# Fitting a minibinder to a DUF192 domain-containing protein

The site on this DUF192 domain-containing protein posed a mixed chemical problem. It offered aromatic side chains (Phe60, Phe62, Phe70, Trp71), positive charges (Arg42, Arg66, Arg68, Lys73, Arg106) and backbone groups available for hydrogen bonding. A binder had to cover the nonpolar surface without stranding the polar groups.

Target sequence: MMKTSFLFGLFLLLAGCQTTPHQVSINEVTFQVSLAEDDNSRAMGLMYKKSLPPDAGMLFIFPDSRPRAFWMKNTLIPLDILYFNHNKILVSIQADVPPCRNTTSRCPNYPSEKPAQYVLEINAGLADKYGFKVGDELILDLKK

Starting binder, 64 residues: MKDLPLTPEEKERLKKLAADYFVGGGGTSDMPIEDVIEFLAELILEEEDKKFVLEIRKRYEALQ

Computed backbone of the complex, before any changes:
């Protein structure tokens, strides 16, 4: 009596349903981003990173829209810093910001000059390459 | 050289303001307090915070 087809139900785990990268887009150009949403992660930023993939970045999220400044101490790669207001509109660009590794002198900071609630850091040169300009919209696709 | 005379409450308030405005660099933990004061004084702050920072800067300038 053969009554148990133990079909080894291969549960195909849909790995894509458990974790997905956060993404942002500007003018249909998409970046894979890590998030900095608290004081500590925003302070850390991209410090000590030796490289950043061409389609990667970091999105900084504040609870409000205020003038911001990025301090480049221990940031080892050159960056473009994009500042967005509470409506997710690009209001300021600090392009081609050089790294700062100097332990014997002060590292510069790079202000938004206008109130910003979102800051996007990407590899230097990409804002120029893609033609990002003041007035462009940041579209968030943040995964849960 | 004399250190700027700040109460613990004033130091904490400056640290909180810096965390609201600065990104990267480990925050202000390694930034000299004089640099924090100068940077915050150059920003557009809410009026109450601006008065506080400008008062602290005035004390710093008086020690020069």
């Amino acid at each position: 009596m053969m009554k148990t087809s133990f079909l080894f139900g291969l549960f195909l785990l849909l790995a894509g349903c458990q974790t997905t990268p956060h993404q942002v887009s500007i003018n249909e150009v998409t970046f894979q981003v890590s998030l900095a949403e608290d004081d500590n992660s925003r302070a850390m930023g991209l410090m000590y990173k030796k490289s950043l993939p061409p389609d990667a970045g970091m999105l900084f999220i504040f609870p409000d829209s205020r003038p911001r400044a990025f301090w480049m101490k221990n940031t080892l790669i050159p960056l473009d810093i994009l500042y967005f207001n509470h409506n997710k509109i690009l209001v300021s660009i600090q392009a081609d910001v050089p790294p700062c590794r100097n332990t014997t002198s002060r590292c510069p900071n790079y202000p938004s000059e206008k109130p910003a609630q979102y800051v996007l850091e990407i590899n230097a040169g990409l804002a120029d390459k893609y033609g990002f300009k003041v007035g462009d919209e940041l579209i968030l696709d943040l995964k849960k | 050289m004399k250190d700027l005379p700040l109460t613990p409450e004033e130091k904490e308030r400056l640290k909180k303001l810096a965390a609201d405005y600065f990104v990267g660099g480990g925050g202000t933990s390694d930034m000299p307090i004089e640099d924090v004061i100068e940077f915050l004084a150059e920003l557009i702050l809410e009026e109450e915070d601006k008065k506080f920072v400008l008062e602290i800067r005035k004390r710093y300038e008086a020690l020069q």

All structures and outcomes here were computed, and none was measured. Each candidate was made from, and compared with, the best design so far, called the parent. Mutations always refer to the binder.

## 1. Positions 21, 23 and 35

The first candidate was p.Tyr21Ala + p.Val23Arg + p.Asp35Gly. Tyr21, in helix 1, lay against target Arg66 and Pro67; loop residue Val23 touched target Phe60, Phe62 and Phe70; and Asp35, in helix 2, formed a salt bridge with target Arg106. Once these mutations were in, predicted affinity was much lower. No reliable pose emerged. Placing a charge among aromatic rings while removing packing and an ion pair was plausibly costly.

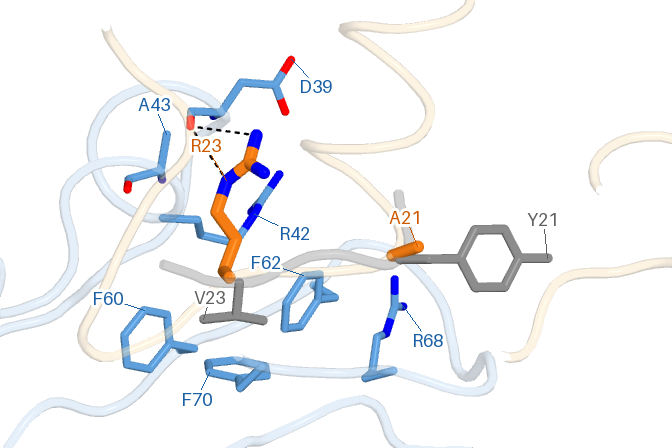
Binder p.Val23Arg and p.Tyr21Ala near target Phe60, Phe62, Arg68 and Phe70, with old side chains gray, new ones orange and target residues blue. The close-ups each come from a single predicted structure, whose polar contacts are dashed; the discussion ignores those that don't recur across predictions.

## 2. Positions 25 and 39

Loop residue Gly25 made backbone hydrogen bonds to target Ala43 and Trp71, and Phe39, in helix 2, rested on target Ala69 and Asn109. Consider p.Gly25Phe + p.Phe39His, which left predicted binding about the same. Phe25 packed against Ala43 and Trp71 but lost the bond to Trp71, while His39 hydrogen-bonded to Asn109. Gains and losses may have cancelled, and the parent stayed.

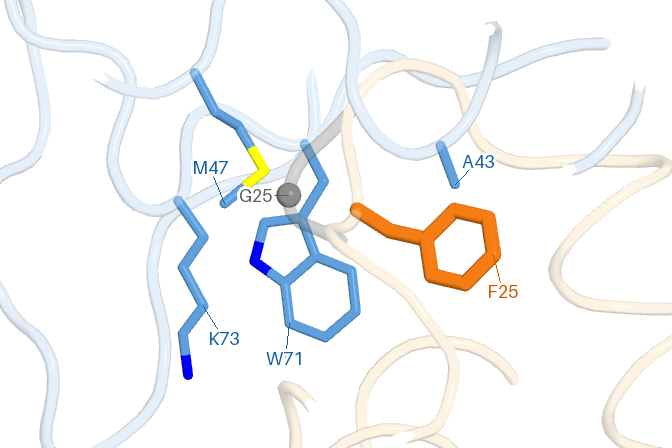
Binder p.Gly25Phe beside target Ala43, Met47, Trp71 and Lys73.

## 3. Positions 21 and 35

Next, p.Tyr21Phe + p.Asp35Glu removed the hydroxyl from the ring against target Arg66 and lengthened the acid paired with target Arg106. The prediction was reduced binding. Without a dependable pose, neither conservative mutation could be singled out.

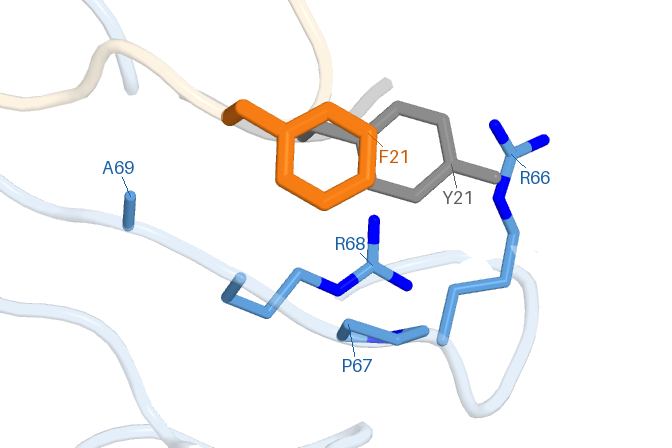
Binder p.Tyr21Phe beside target Arg66, Pro67, Arg68 and Ala69.

## 4. Positions 27 and 30

The loop received p.Gly27Ser + p.Asp30Glu. Gly27 had grazed target Ala43 and Trp71, and Asp30 had paired with target Lys73. As modelled, this was a gain for binding, and the candidate became the parent. Ser27 only brushed Ala43 and Glu30 had no stable partner, although binder Leu43 now reached target Ala69. These contacts did not readily explain the gain.

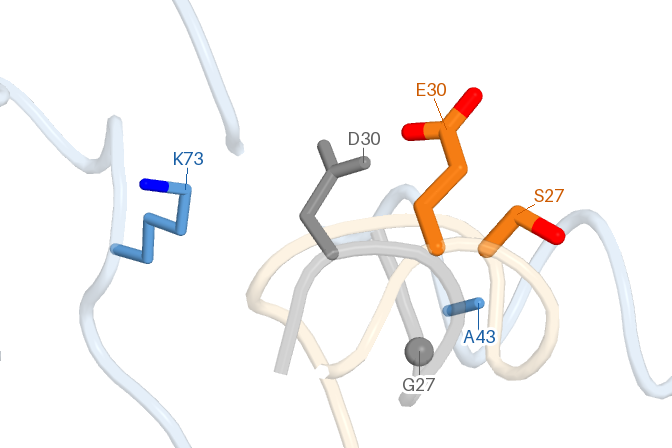
Binder p.Asp30Glu and p.Gly27Ser with target Ala43 and Lys73.

## 5. Positions 21 and 23

In p.Tyr21Ser + p.Val23Arg, polar side chains replaced the ring on target Arg66 and Pro67 and the valine among the target's phenylalanines. Against the parent, the predicted advantage lay heavily with the parent. The pose was uncertain. Asp35 was intact this time, so mutations at 21 and 23 sufficed for a large loss.

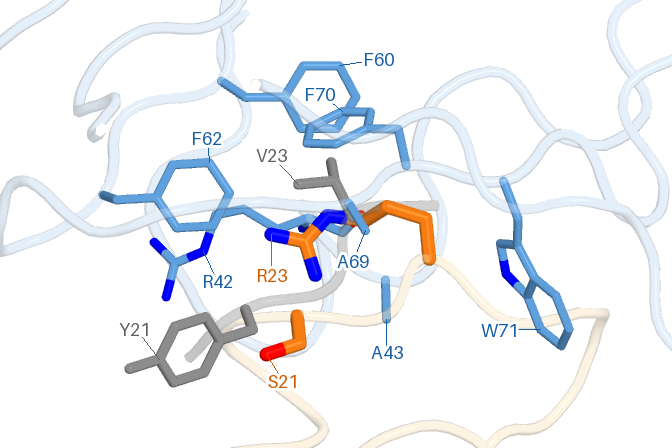
Binder p.Val23Arg and p.Tyr21Ser with target Phe60, Phe62, Ala69 and Phe70.

## 6. Positions 21 and 35

Candidate p.Tyr21Gln + p.Asp35Gly kept Val23 but replaced the residues touching target Arg66, Pro67 and Arg106. In the computational screen, it was predicted to weaken binding greatly. No trustworthy pose was found. Glutamine probably could not replace a flat ring, and glycine offered arginine no charge.

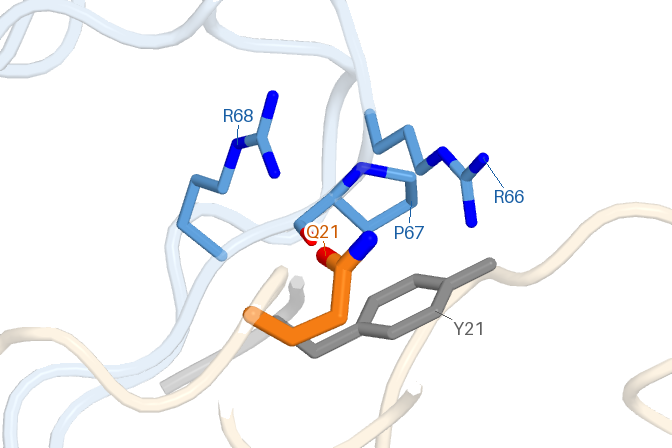
Binder p.Tyr21Gln, laid onto the earlier design's pose, beside target Arg66, Pro67 and Arg68.

## 7. Positions 21 and 25

The pair p.Tyr21Ser + p.Gly25Leu altered the ring on target Arg66 and Pro67 and the glycine bonded to target Ala43 and Trp71. With both in place, expected affinity was lower. The pose was unresolved, but candidate 2 had accommodated bulk at position 25, making the missing tyrosine the likelier cause.

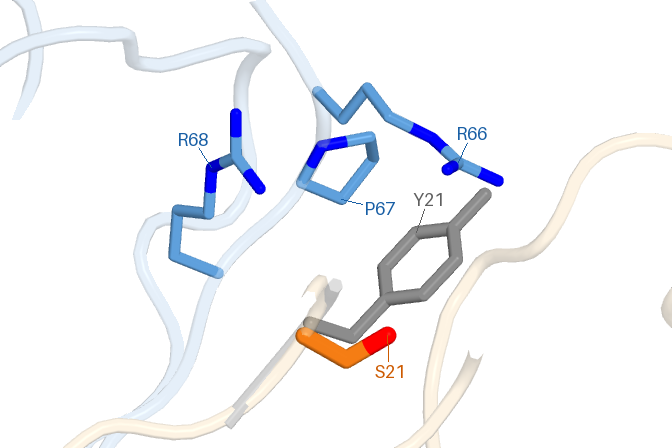
Binder p.Tyr21Ser with target Arg66, Pro67 and Arg68.

## 8. Positions 20, 23 and 43

Asp20, in helix 1, formed a salt bridge with target Arg66; Val23 sat among the target's phenylalanines; and Leu43, in helix 2, touched target Ala69. Consider p.Asp20Leu + p.Val23Ala + p.Leu43Met, which improved predicted binding and became the parent.

Leu20 lay along Arg66 without the ion pair. Ala23 touched target Arg42, Phe60 and Phe70, keeping its backbone bonds to Ala69 and Trp71, and Met43 spread over target Pro67, Arg68 and Ala69. Binder Tyr21 gained a hydrogen bond to Arg66, and Gly24 one to target Ala43. The loop may have seated more closely, though no mutation could be credited alone.

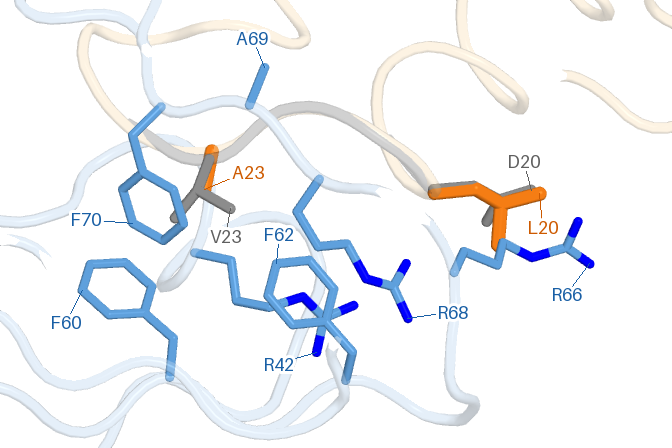
Binder p.Val23Ala and p.Asp20Leu with target Arg42, Phe60, Arg66 and Phe70.

## 9. Positions 23, 31 and 44

Then came p.Ala23Leu + p.Met31Leu + p.Ile44Tyr, all in loops. Ala23 touched target Arg42, Phe60 and Phe70, Met31 lay on target Trp71, and Ile44 grazed target Pro67 and Glu113. The prediction was sharply reduced binding. Leu23 reached further, to target Phe62 and Val119, Leu31 stayed on Trp71, and Tyr44 remained peripheral. Binder Glu46 lost its salt bridge to target Arg66. The leucine at 23 may have crowded its pocket, but the cause was not isolated.

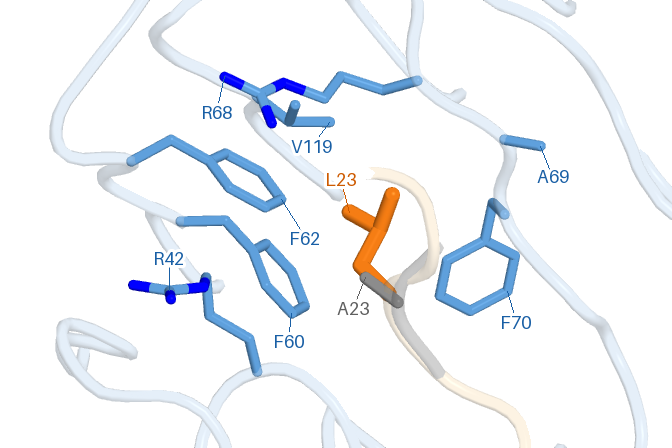
Binder p.Ala23Leu among target Arg42, Phe60, Phe62, Phe70 and Val119.

## 10. Positions 20, 22 and 32

Candidate p.Leu20Met + p.Phe22Leu + p.Pro32Ile changed the leucine on target Arg66, a loop ring on target Ala69, and a loop proline skimming target Trp71. As modelled, it made little difference to binding, and the parent stayed. Met20 kept leucine's contacts, Leu22 scarcely engaged, and Ile32 settled on Trp71 and target Lys73 as binder Met31 left Trp71. The ring at 22 appeared dispensable.

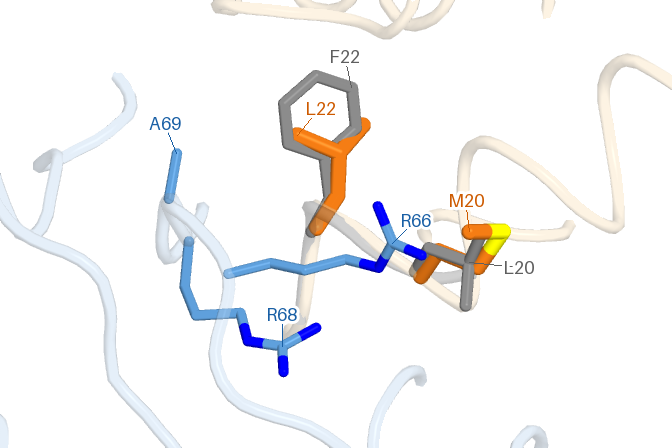
Binder p.Leu20Met and p.Phe22Leu with target Arg66, Arg68 and Ala69.

## 11. Positions 22, 30 and 31

In p.Phe22Tyr + p.Glu30Asp + p.Met31Leu, the original residues touched target Ala69 (Phe22) and Trp71 (Met31 and, faintly, Glu30). The computed comparison strongly favored the parent. Tyr22 shifted to Trp71 and target Asn109, which binder Phe39 left, so the two rings may have competed. Leu31 still touched Trp71, but its presence in candidate 9 also made it suspect. Asp30 made only glancing contacts.

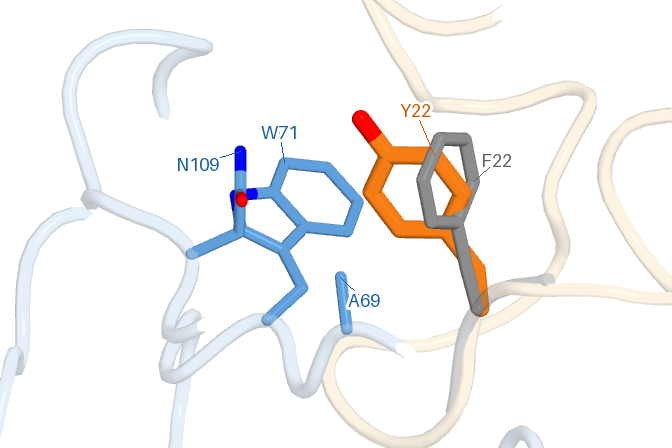
Binder p.Phe22Tyr with target Ala69, Trp71 and Asn109.

## 12. Positions 22 and 39

The pair p.Phe22Ile + p.Phe39Leu replaced rings lying on target Ala69 and on target Arg106 and Asn109, respectively. The screen predicted stronger binding, and this candidate became the parent. Ile22 only brushed the surface, Leu39 covered Ala69 and Asn109, and binder Leu20 reached target Pro63. Smaller aliphatic side chains may have shared this patch more comfortably.

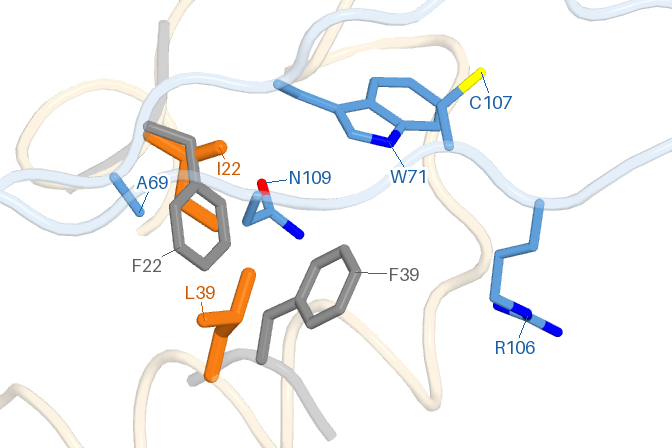
Binder p.Phe39Leu and p.Phe22Ile with target Ala69, Trp71, Arg106 and Asn109.

## 13. Positions 22 and 46

Ile22 grazed target Ala69 and Asn109, and loop residue Glu46 paired with target Arg66. Once p.Ile22Met + p.Glu46Pro was introduced, predicted affinity fell. Met22 moved onto target Trp71, Pro46 had no lasting contact, and binder Asp35 lost its bridge to target Arg106. The missing ion pairs offered a plausible explanation.

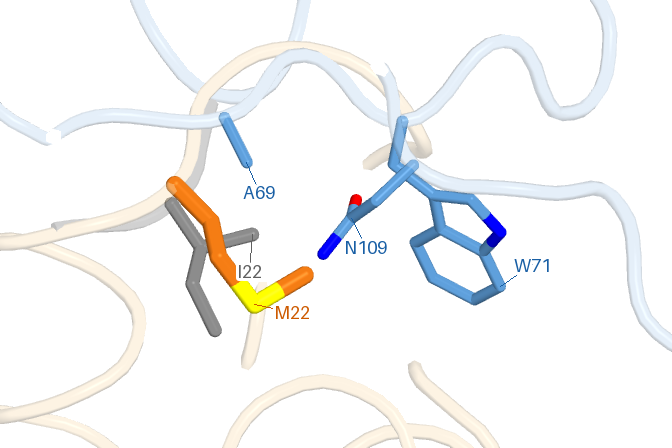
Binder p.Ile22Met with target Ala69, Trp71 and Asn109.

## 14. Positions 21, 30 and 35

Tyr21 hydrogen-bonded to target Arg66 and covered Pro67, Glu30 now touched target Trp71 and paired with Lys73, and Asp35 paired with target Arg106. Consider p.Tyr21Ile + p.Glu30Asp + p.Asp35Ser, which greatly worsened predicted binding. Ile21 kept its backbone bond to target Ala69 but lost Pro67 and the hydrogen bond to Arg66. Asp30 held only Lys73, and Ser35 disengaged. These losses probably added up.

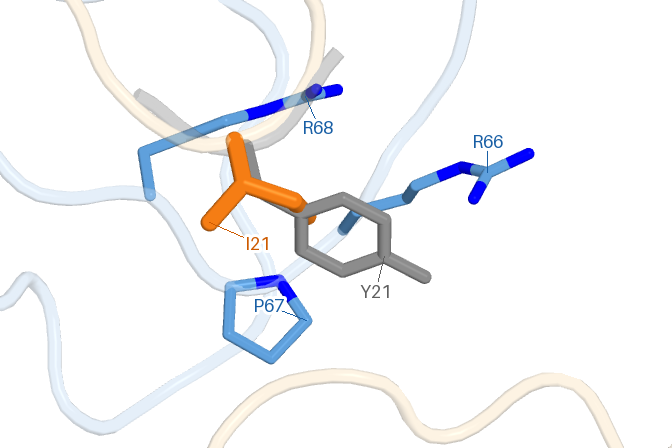
Binder p.Tyr21Ile beside target Arg66, Pro67 and Arg68.

## 15. Positions 21 and 46

Next, p.Tyr21Trp + p.Glu46Leu changed both the hydrogen-bonding ring and the acid that met target Arg66. The prediction was much weaker binding. No credible pose resulted, perhaps because a larger ring and a hydrocarbon could not satisfy the arginine's polar tip.

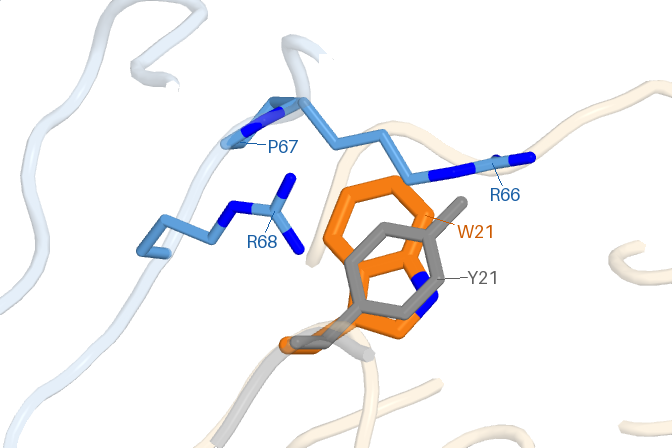
Binder p.Tyr21Trp with target Arg66, Pro67 and Arg68.

## 16. Positions 23, 35 and 43

Candidate p.Ala23Gly + p.Asp35Gly + p.Met43Glu altered the methyl against target Phe60 and Phe70, the acid on target Arg106, and the methionine on target Pro67 and Ala69. As modelled, it was a large loss for binding. Gly23 kept only its backbone bonds, and neither Gly35 nor Glu43 held the target. Backbone pairing alone seemed insufficient.

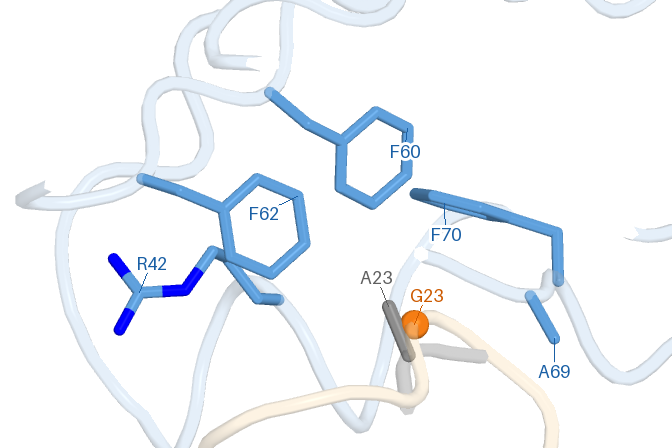
Binder p.Ala23Gly with target Arg42, Phe60, Phe62 and Phe70.

## 17. Positions 24 and 46

In p.Gly24Leu + p.Glu46Ser, the mutated residues were a loop glycine bonded to the backbone of target Arg42 and Ala43 and the acid paired with target Arg66. The predicted comparison went decisively to the parent. The pose was unreliable. Leucine may have lacked room so near the target backbone, although the acid was also gone.

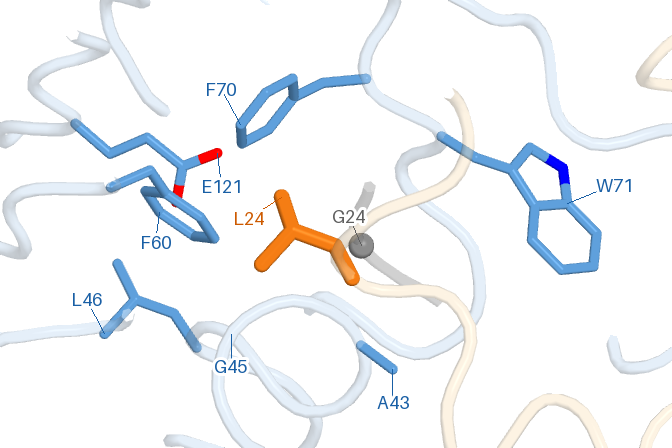
Binder p.Gly24Leu among target Ala43, Phe60, Phe70 and Trp71.

## 18. Positions 22 and 26

The pair p.Ile22Leu + p.Gly26Pro changed a light contact with target Ala69 and Asn109 and a loop glycine bonded to target Ala43. The screen predicted weaker binding. Leu22 stayed marginal. Pro26 met target Trp71 and Lys73 but lost its backbone bond, while binder Gly24 lost its bond to Ala43 and Gly25 its bond to Trp71. Proline, rigid and lacking an amide hydrogen, probably distorted the loop.

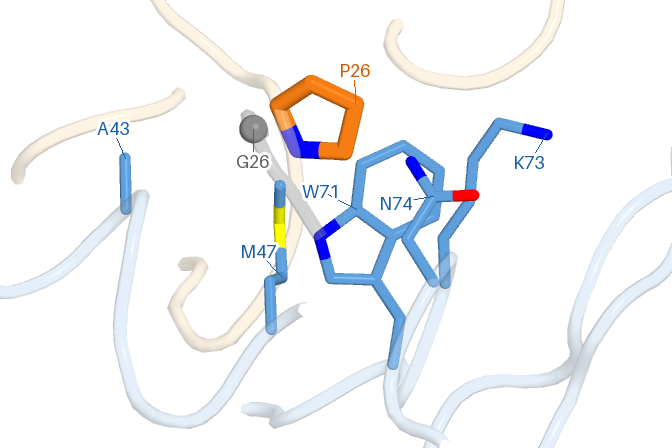
Binder p.Gly26Pro with target Ala43, Trp71 and Lys73.

## 19. Positions 31 and 32

Met31 lay on target Trp71, and Pro32 grazed target Arg106. With p.Met31Tyr + p.Pro32Ile in the sequence, expected affinity was lower. Both new residues kept the same partners, but binder Glu30 left Trp71 and Leu20 left target Pro63. Since candidate 10 had tolerated Ile32, the tyrosine was the likelier cause, perhaps fitting less readily than flexible methionine.

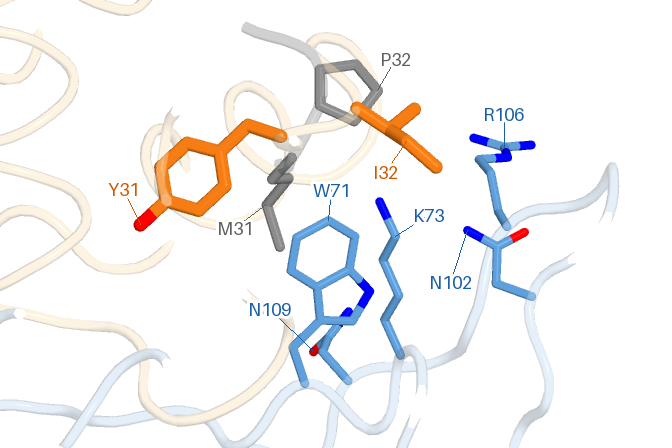
Binder p.Met31Tyr and p.Pro32Ile with target Trp71, Lys73 and Arg106.

## The final design

Candidate 12 was the best overall, with a confidently modelled interface and predicted binding far better than at the start. It carried p.Asp20Leu + p.Phe22Ile + p.Val23Ala + p.Gly27Ser + p.Asp30Glu + p.Phe39Leu + p.Leu43Met.

Final sequence: MKDLPLTPEEKERLKKLAALYIAGGGSTSEMPIEDVIELLAEMILEEEDKKFVLEIRKRYEALQ

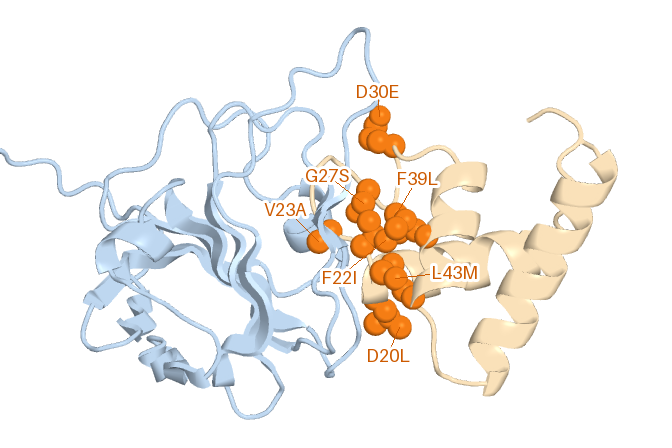
The final complex, with the target pale blue, the binder pale orange and side chains differing from the start as orange spheres.

## What the target asked of a binder

Because mutations came in groups, each preference was an inference. The predictions favored a backbone-bonded core: Tyr21 and Ala23 along the target strand at Ala69 and Trp71, followed by glycines 24 to 26 against the target helix at Arg42 and Ala43. Position 21 called for tyrosine, whose ring and hydroxyl suited target Arg66 and Pro67. Position 23 called for a small nonpolar side chain.

Around this core, the predictions favored aliphatic residues at binder positions 20, 22, 39 and 43, and methionine at 31 against target Trp71. Binder Glu30, Asp35 and Glu46 supplied acids for target Lys73, Arg106 and Arg66, whereas the acid at 20 was expendable.

The predictions argued against replacing Tyr21, removing the acids at 35 or 46, or introducing arginine, leucine or glycine at 23, bulk at 24 or proline at 26.